Student: The site features an asparagine on a target loop, close to a tryptophan. The target is a DNA topoisomerase IB N-terminal domain-containing protein from Enhygromyxa salina, possibly just one domain of it.

Target sequence: MSPKRSRESSHALLLRNDPQLAAACAGLRYVNAEEPGLGRRRHRRGFGYYDESGVHIETAQIKQRINALAIPPAWTNVWICADARGHVQATGYDDRGRKQYTNHSDWVAVRDRAKFPKLD

Starting nanobody: EVQLVESGGGLVQAGGSLRLSCVASGIDFSLNIMAWYRQPPGNERDWVATITRSSPKYADSVKGRFTVSRDNAKNTLYLQMNSLEPEDTATYYCWDRANVIWGQGTLVTVSS

Structure prediction before any mutation:
């Protein structure tokens, strides 16, 4: 038999080979942050949030979810996943122009298991 | 003040082509994520294409037929639409993700 790959866990193998399945197994949908989502615009007194049609979001439940994401105020070109079960919940660009991600907490757990197998 | 103005819409036969333009004023949009959306008559606004600095993404319904591009020197976003179908009939809007602002739209009508 081939040598055992002792450094690669079953979580790491699944994540590498089939990230869509890895997300689904965690109850998440694997999303493309370039697809439609919600937007954030800076105002004098904070931020406004907007749906894909440019309509200001007034729905308390949606605003509550967004606020819980704690999206850094310095981010630009902010994309917010419309789906609360998306594996990535937000993206943006920091003050150095680097793309940044806010992952769903369950996706963080998936990636942590792949990186730190003993946490299983 | 950022303004987006679309142009290039019109009437075209099925199988034909159109090139839409979106000229941005009031900013340099070279770092902005820009997108095209369309609203068919009586329907919701649908995503068509997104472009970051140079990396395009497309809705499945237009993949292979439409090409989004940008000319940062002219502050202009383009949508090349080939092999048009009657289902492509819609008002096309450009969108600036950084400023969360829409253009006024340009009507495309594809006749059978």
């Amino acid at each position: 038999m081939s040598p055992k790959r002792s450094r690669e866990s079953s979580h790491a193998l699944l994540l590498r080979n089939d990230p869509q399945l890895a997300a689904a197994c965690a109850g998440l949908r694997y999303v493309n942050a370039e697809e439609p989502g919600l937007g954030r615009r800076r105002h004098r007194r904070g931020f406004g949030y907007y749906d894909e049609s440019g309509v200001h979001i007034e729905t308390a439940q949606i605003k509550q979810r967004i606020n819980a994401l704690a999206i850094p105020p310095a981010w630009t070109n902010v994309w917010i996943c419309a789906d609360a079960r998306g594996h990535v919940q937000a993206t943006g660009y920091d003050d150095r122009g680097r793309k940044q991600y806010t992952n769903h907490s369950d996706w963080v757990a998936v990636r942590d298991r792949a990186k730190f197998p003993k946490l299983d | 003040e950022v303004q987006l103005v679309e142009s290039g819409g019109g009437l075209v036969q099925a199988g034909g082509s159109l090139r839409l333009s979106c000229v941005a004023s009031g900013i340099d949009f070279s770092l902005n994520i820009m997108a095209w959306y369309r609203q068919p008559p009586g329907n919701e606004r649908d995503w068509v294409a997104t472009i970051t600095r140079s990396s395009p993404k497309y809705a499945d319904s237009v993949k292979g037929r439409f090409t989004v591009s940008r000319d940062n020197a002219k502050n202009t976003l383009y949508l090349q639409m080939n092999s048009l179908e009657p289902e492509d009939t819609a008002t096309y809007y450009c969108w600036d993700r950084a400023n969360v602002i829409w253009g006024q739209g340009t009507l495309v009508t594809v006749s059978s």

How do they meet?

Tutor: That asparagine is N77, numbering each chain sequentially. The binder's I33 and A98 hydrogen-bond to it through their backbones, while its R97 lies against target N77, V78 and W79. Binder N99 and V100 make backbone hydrogen bonds to R41 on a target strand. All structures and binding verdicts here come from computation, not experiment.

Student: Is R53Y with R97H a predicted upgrade or downgrade?

Tutor: A downgrade. Binder R53 only grazes target Y93 and G97, whereas R97 rests on the N77 loop. The variant has no reliable pose, and either substitution could be responsible.

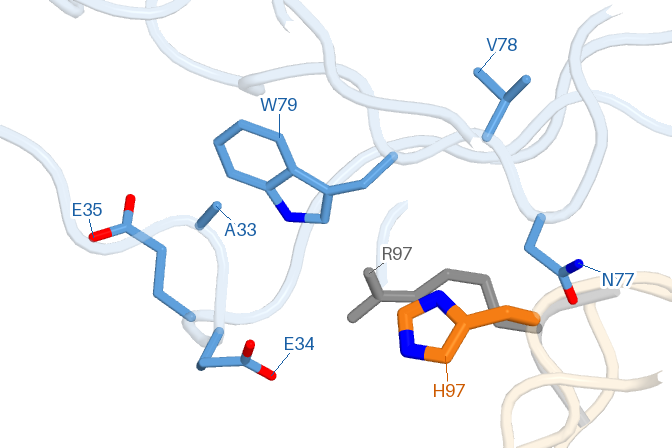
R97H near target N77, V78 and W79, with the old side chain gray, the new one orange and target residues blue. Only one of the repeated predictions is pictured each time, with dashes for its possible hydrogen bonds; some don't hold up in repeat predictions, and the text doesn't count them.

Student: What does L31M do to the modelled strength of the complex?

Tutor: Nothing notable. Leucine and methionine at this CDR1 position both just brush target N77, so the starting design remains the current lead.

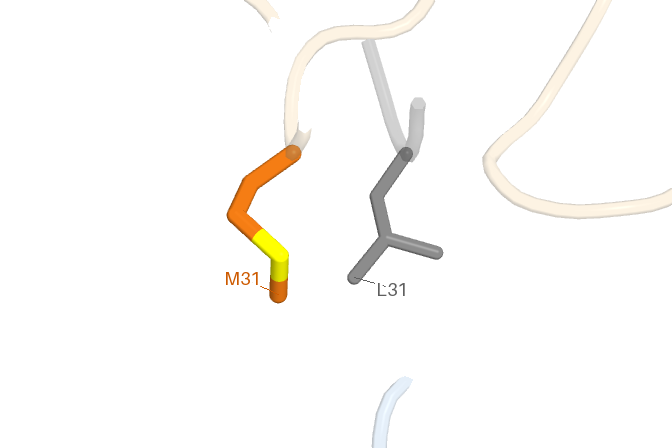
L31M, with no target residue close enough to draw.

Student: Tell me if N99D compromises predicted binding.

Tutor: No, binding is intact, though no better, so it isn't kept. This CDR3 residue bonds to target R41 through its backbone, which aspartate does equally well.

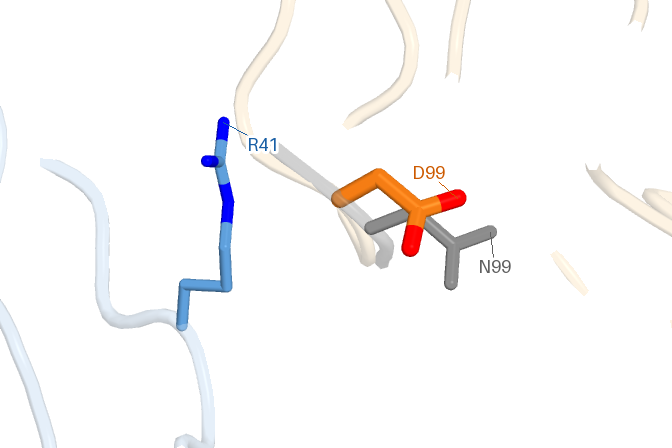
N99D beside target R41.

Student: Does R97L with N99F make a better binder in the predictions?

Tutor: No, a far worse one. Hydrophobic side chains replace the polar ones by the target's W79 and R41, and no dependable pose emerges. The two effects can't be separated.

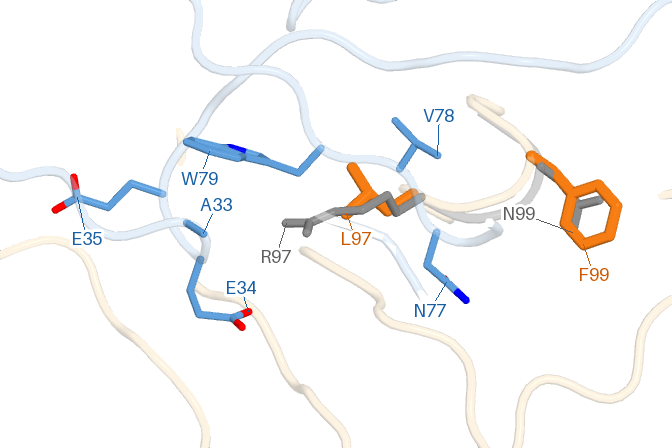
R97L and N99F laid onto the earlier pose, with target E34, N77 and W79.

Student: Is L31H with A98Y an expected upgrade or downgrade?

Tutor: A large downgrade. Binder L31 skims target N77 and A98 bonds to it, but the variant can't be placed with confidence. Tyrosine may crowd that loop, though histidine could share the blame.

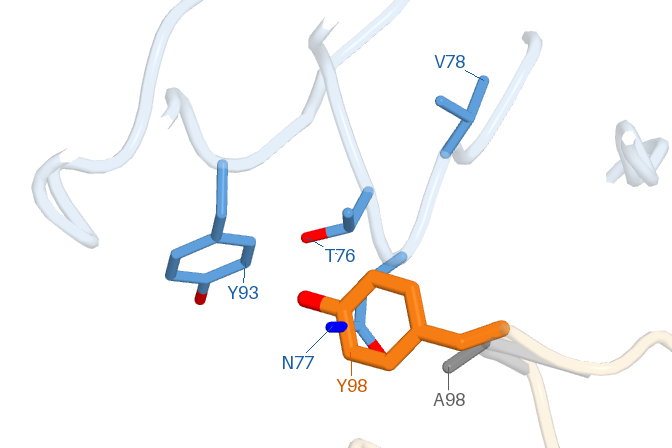
A98Y laid onto the earlier pose, near target T76, N77, V78 and Y93.

Student: What do I33Q and T50R together do to the computed strength?

Tutor: They weaken it greatly. Binder I33 nestles against target N77 and Y93, and T50 in CDR2 grazes target E34. Arginine might seem a natural partner for that glutamate, yet the pair leaves the pose uncertain.

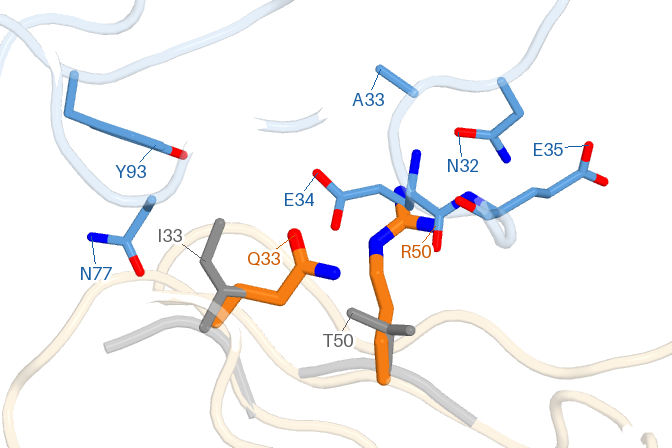
I33Q and T50R laid onto the earlier pose, near target E34, N77 and Y93.

Student: Tell me if R97W compromises modelled binding.

Tutor: Yes, severely. Arginine's fit against target N77, V78 and W79 gives way to no trustworthy pose. This substitution comes alone, suggesting that a broad, rigid ring can't replace a flexible, charged chain here.

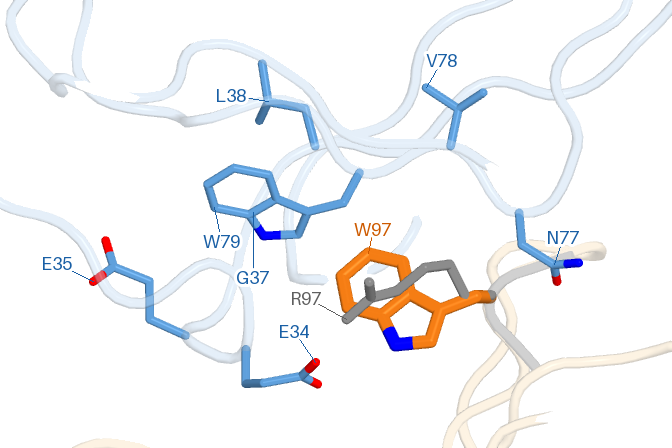
R97W near target E34, N77, V78 and W79.

Student: Does I33F make a better binder, as predicted?

Tutor: No, a much worse one. Isoleucine sits against target N77 and Y93, while phenylalanine yields no settled pose. The ring is probably too bulky.

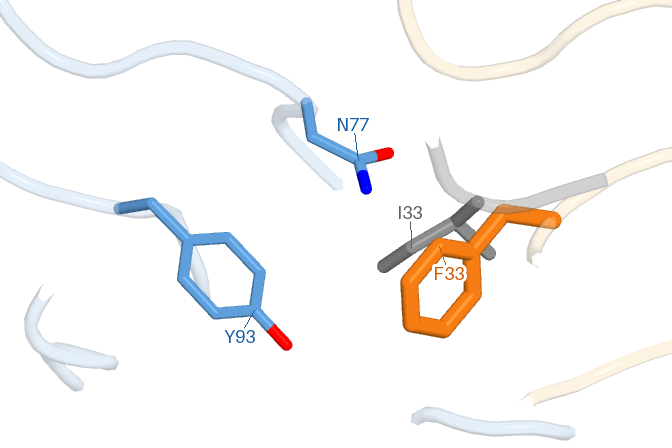
I33F beside target N77 and Y93.

Student: Is K57R with R97L a predicted upgrade or downgrade?

Tutor: A steep downgrade, with no reliable pose. Binder K57 hardly reaches target E34, and arginine preserves its charge. I suspect the loss of R97 from the N77 loop, though leucine isn't tested alone.

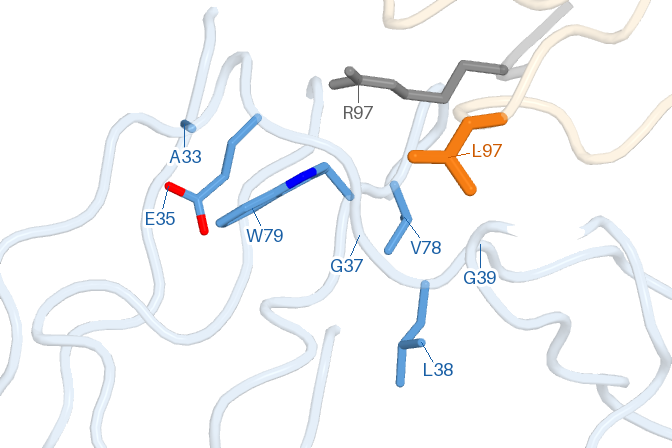
R97L near target A33, E35, V78 and W79.

Student: What does the binder's N32L do to the expected strength?

Tutor: It weakens it. Asparagine lightly touches target N77, but leucine makes no lasting contact, and binder R97 loses its packing against target V78. A polar side chain here may help position the neighbouring loops.

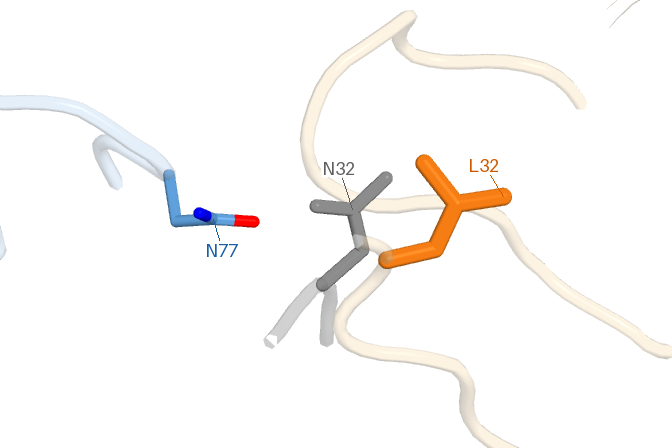
N32L near target N77.

Student: Tell me if N32L with T50N compromises predicted binding.

Tutor: Yes, badly. The original residues graze target N77 and E34 respectively, and the variant has no convincing pose. N32L alone costs less, so T50N seems to add harm.

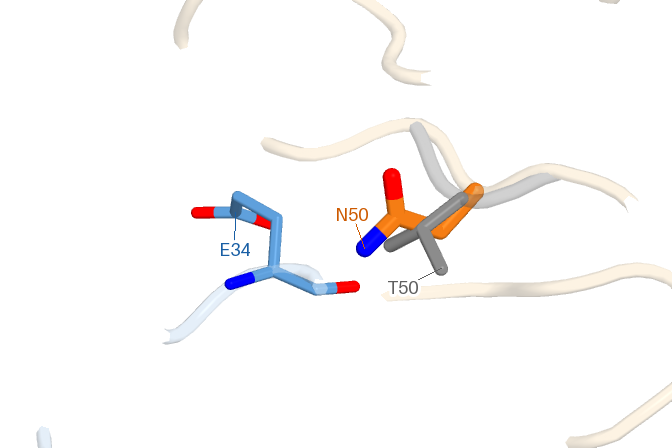
T50N laid onto the earlier pose, near target E34.

Student: Does A98N with N99D make a better binder in the model?

Tutor: Yes, it does, and this variant becomes the current lead. Where alanine offers a backbone bond, N98 packs against target N77 and hydrogen-bonds to its backbone. D99 keeps the backbone bond to target R41. N99D alone is neutral, which points to N98 or to the combination.

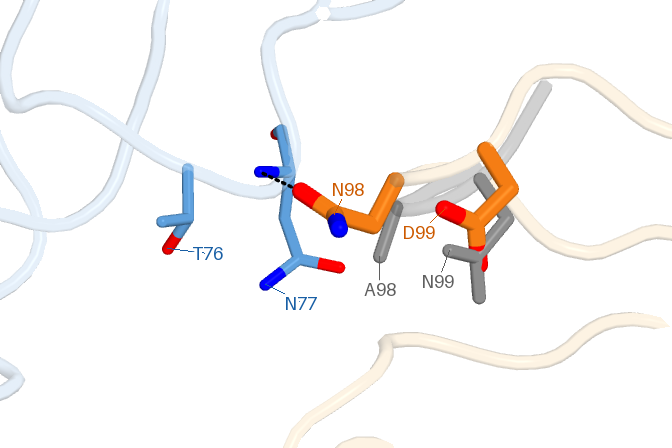
A98N and N99D, with target T76 and N77.

Student: On this new lead, is I33F a predicted upgrade or downgrade?

Tutor: A downgrade. This time phenylalanine retains isoleucine's contacts with target N77 and Y93. However, binder R97 trades a salt bridge with target E34 for a hydrogen bond to the target's A33 backbone. The ring's bulk may be nudging its neighbours.

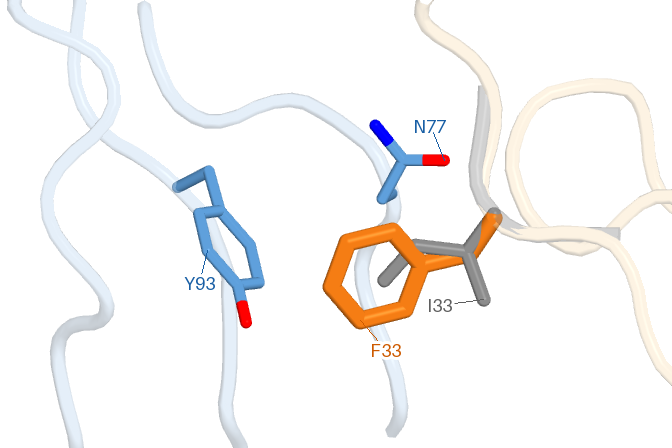
I33F against target N77 and Y93.

Student: What does I33V do to the modelled strength?

Tutor: It strengthens it, and joins the current lead. Valine keeps the backbone bond to target N77 and the packing on N77 and Y93, while binder N98 gains a bond to N77 through its own backbone. A smaller side chain plausibly lets the loops settle closer.

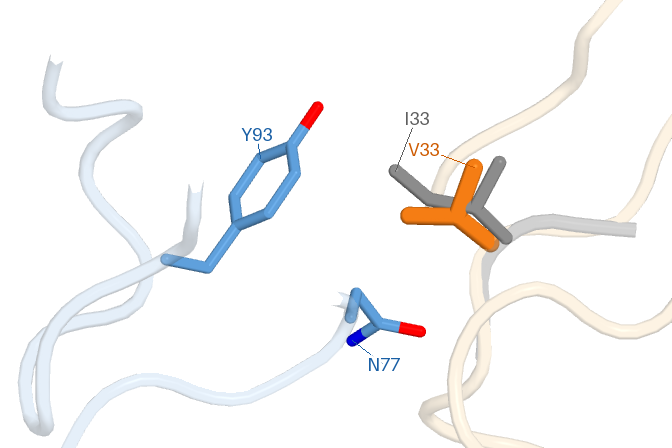
I33V against target N77 and Y93.

Student: Tell me if the binder's N32D compromises expected binding.

Tutor: No, binding is intact but unimproved, so the lead stands. Aspartate, similar in size and also polar, brushes target N77 just as asparagine does.

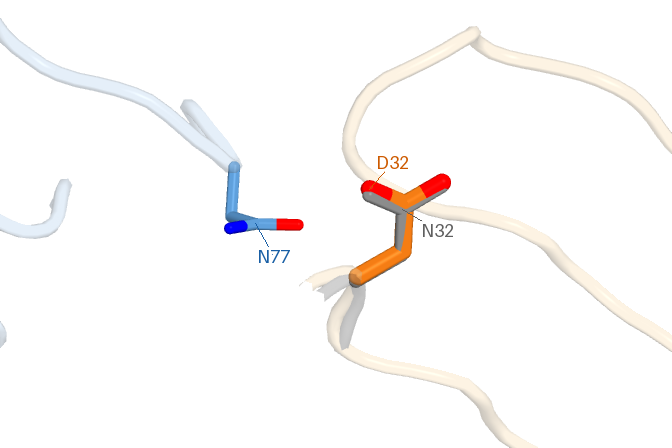
N32D near target N77.

Student: Does the reversion D99N make a better binder in the predictions?

Tutor: No, a far worse one. Both residues make only glancing contact with target R41 here, so the contacts don't explain it. Attraction between aspartate and arginine might contribute, but since N99D is neutral in the starting design, any benefit apparently depends on the other substitutions.

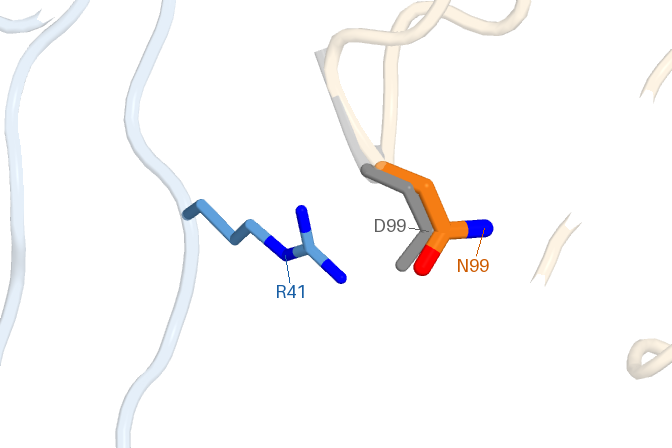
D99N near target R41.

Student: Is the binder's N32R a computed upgrade or downgrade?

Tutor: An upgrade, and it enters the current lead. Like asparagine, arginine only skims target N77, so the effect looks indirect. Binder W47 shifts from target E34 onto E35 and P36, binder T50 now bonds to E34's backbone instead of its side chain, and binder Y37 loses its bond to that backbone. This acidic loop may be seated better.

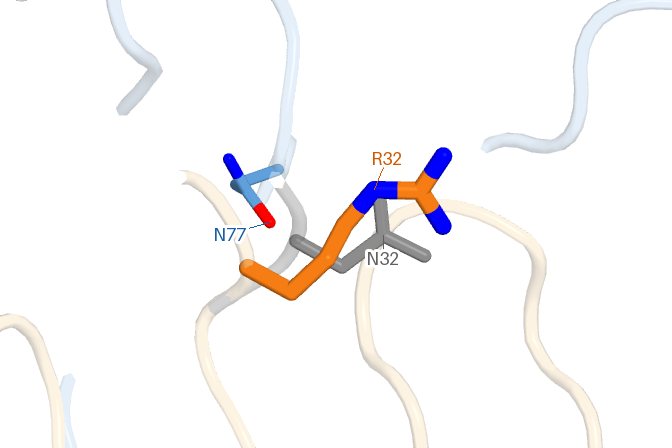
N32R near target N77.

Student: What does S55K do to the predicted strength?

Tutor: Nothing notable, and it isn't adopted. Neither side chain at this CDR2 position stays in contact with the target. Binder V100 gains packing against target R41, without evident benefit.

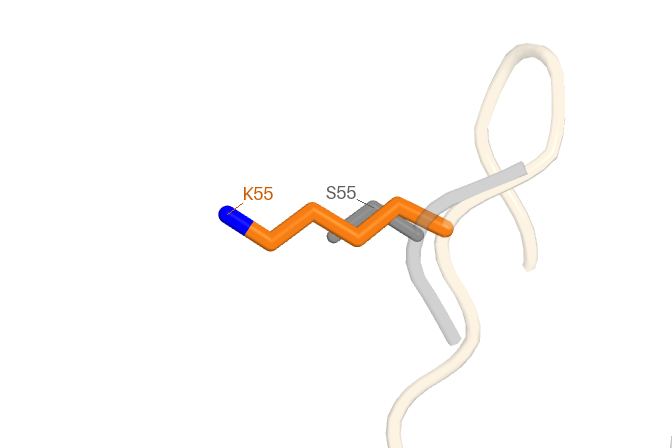
S55K, with no target residue near enough to show.

Student: Tell me if L31M compromises modelled binding in the current lead.

Tutor: No, binding is intact and about the same, so leucine stays. Position 31 now bonds to target N77 through its backbone, which either residue can supply.

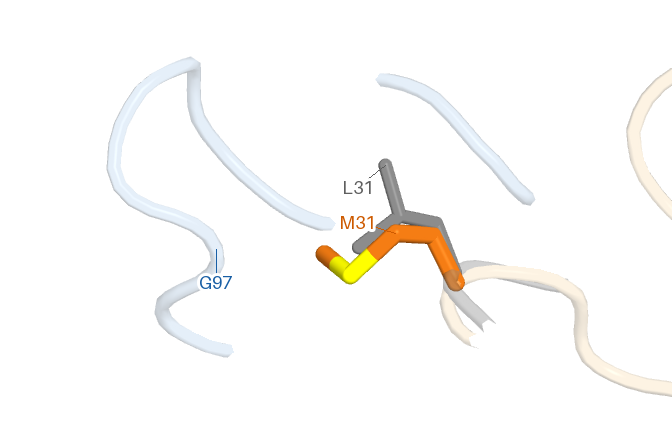
L31M near target G97.

Student: Which design comes out best overall?

Tutor: The one carrying N32R, I33V, A98N and N99D. It is predicted to bind far better than the starting design, with a confidently modelled interface.

Final sequence: EVQLVESGGGLVQAGGSLRLSCVASGIDFSLRVMAWYRQPPGNERDWVATITRSSPKYADSVKGRFTVSRDNAKNTLYLQMNSLEPEDTATYYCWDRNDVIWGQGTLVTVSS

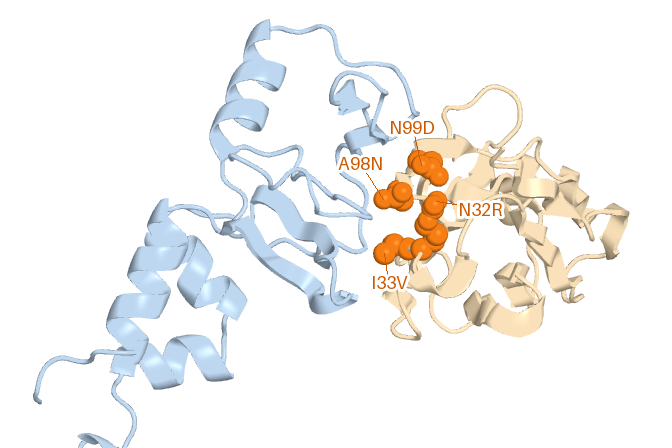
The final complex, with the target pale blue, the binder pale orange and the side chains that differ from the start as orange spheres.

Student: So what does this target want from a binder?

Tutor: The predictions favor surrounding target N77 with hydrogen bonds, from the binder's backbone at 31 and 33 and from asparagine at 98. Position 33 does best with a small, branched hydrophobic side chain against target N77 and Y93. Position 97 favors arginine, which lies along target N77, V78 and W79 and reaches the backbone of target A33.

On one flank, binder D99 and V100 hold target R41 through backbone bonds, and aspartate is preferred at 99 once N98 and V33 are present. On the other, binder W47, T50, T52 and K57 meet the target loop from E34 to P36. Binder position 32 favors a polar residue, with arginine the best tried, despite having little contact.

The predictions argue against phenylalanine at 33, leucine at 32 and replacing R97, since every variant lacking that arginine fares worse. Tyrosine at 98 and changes at 50 are also suspect, though they appear only in pairs.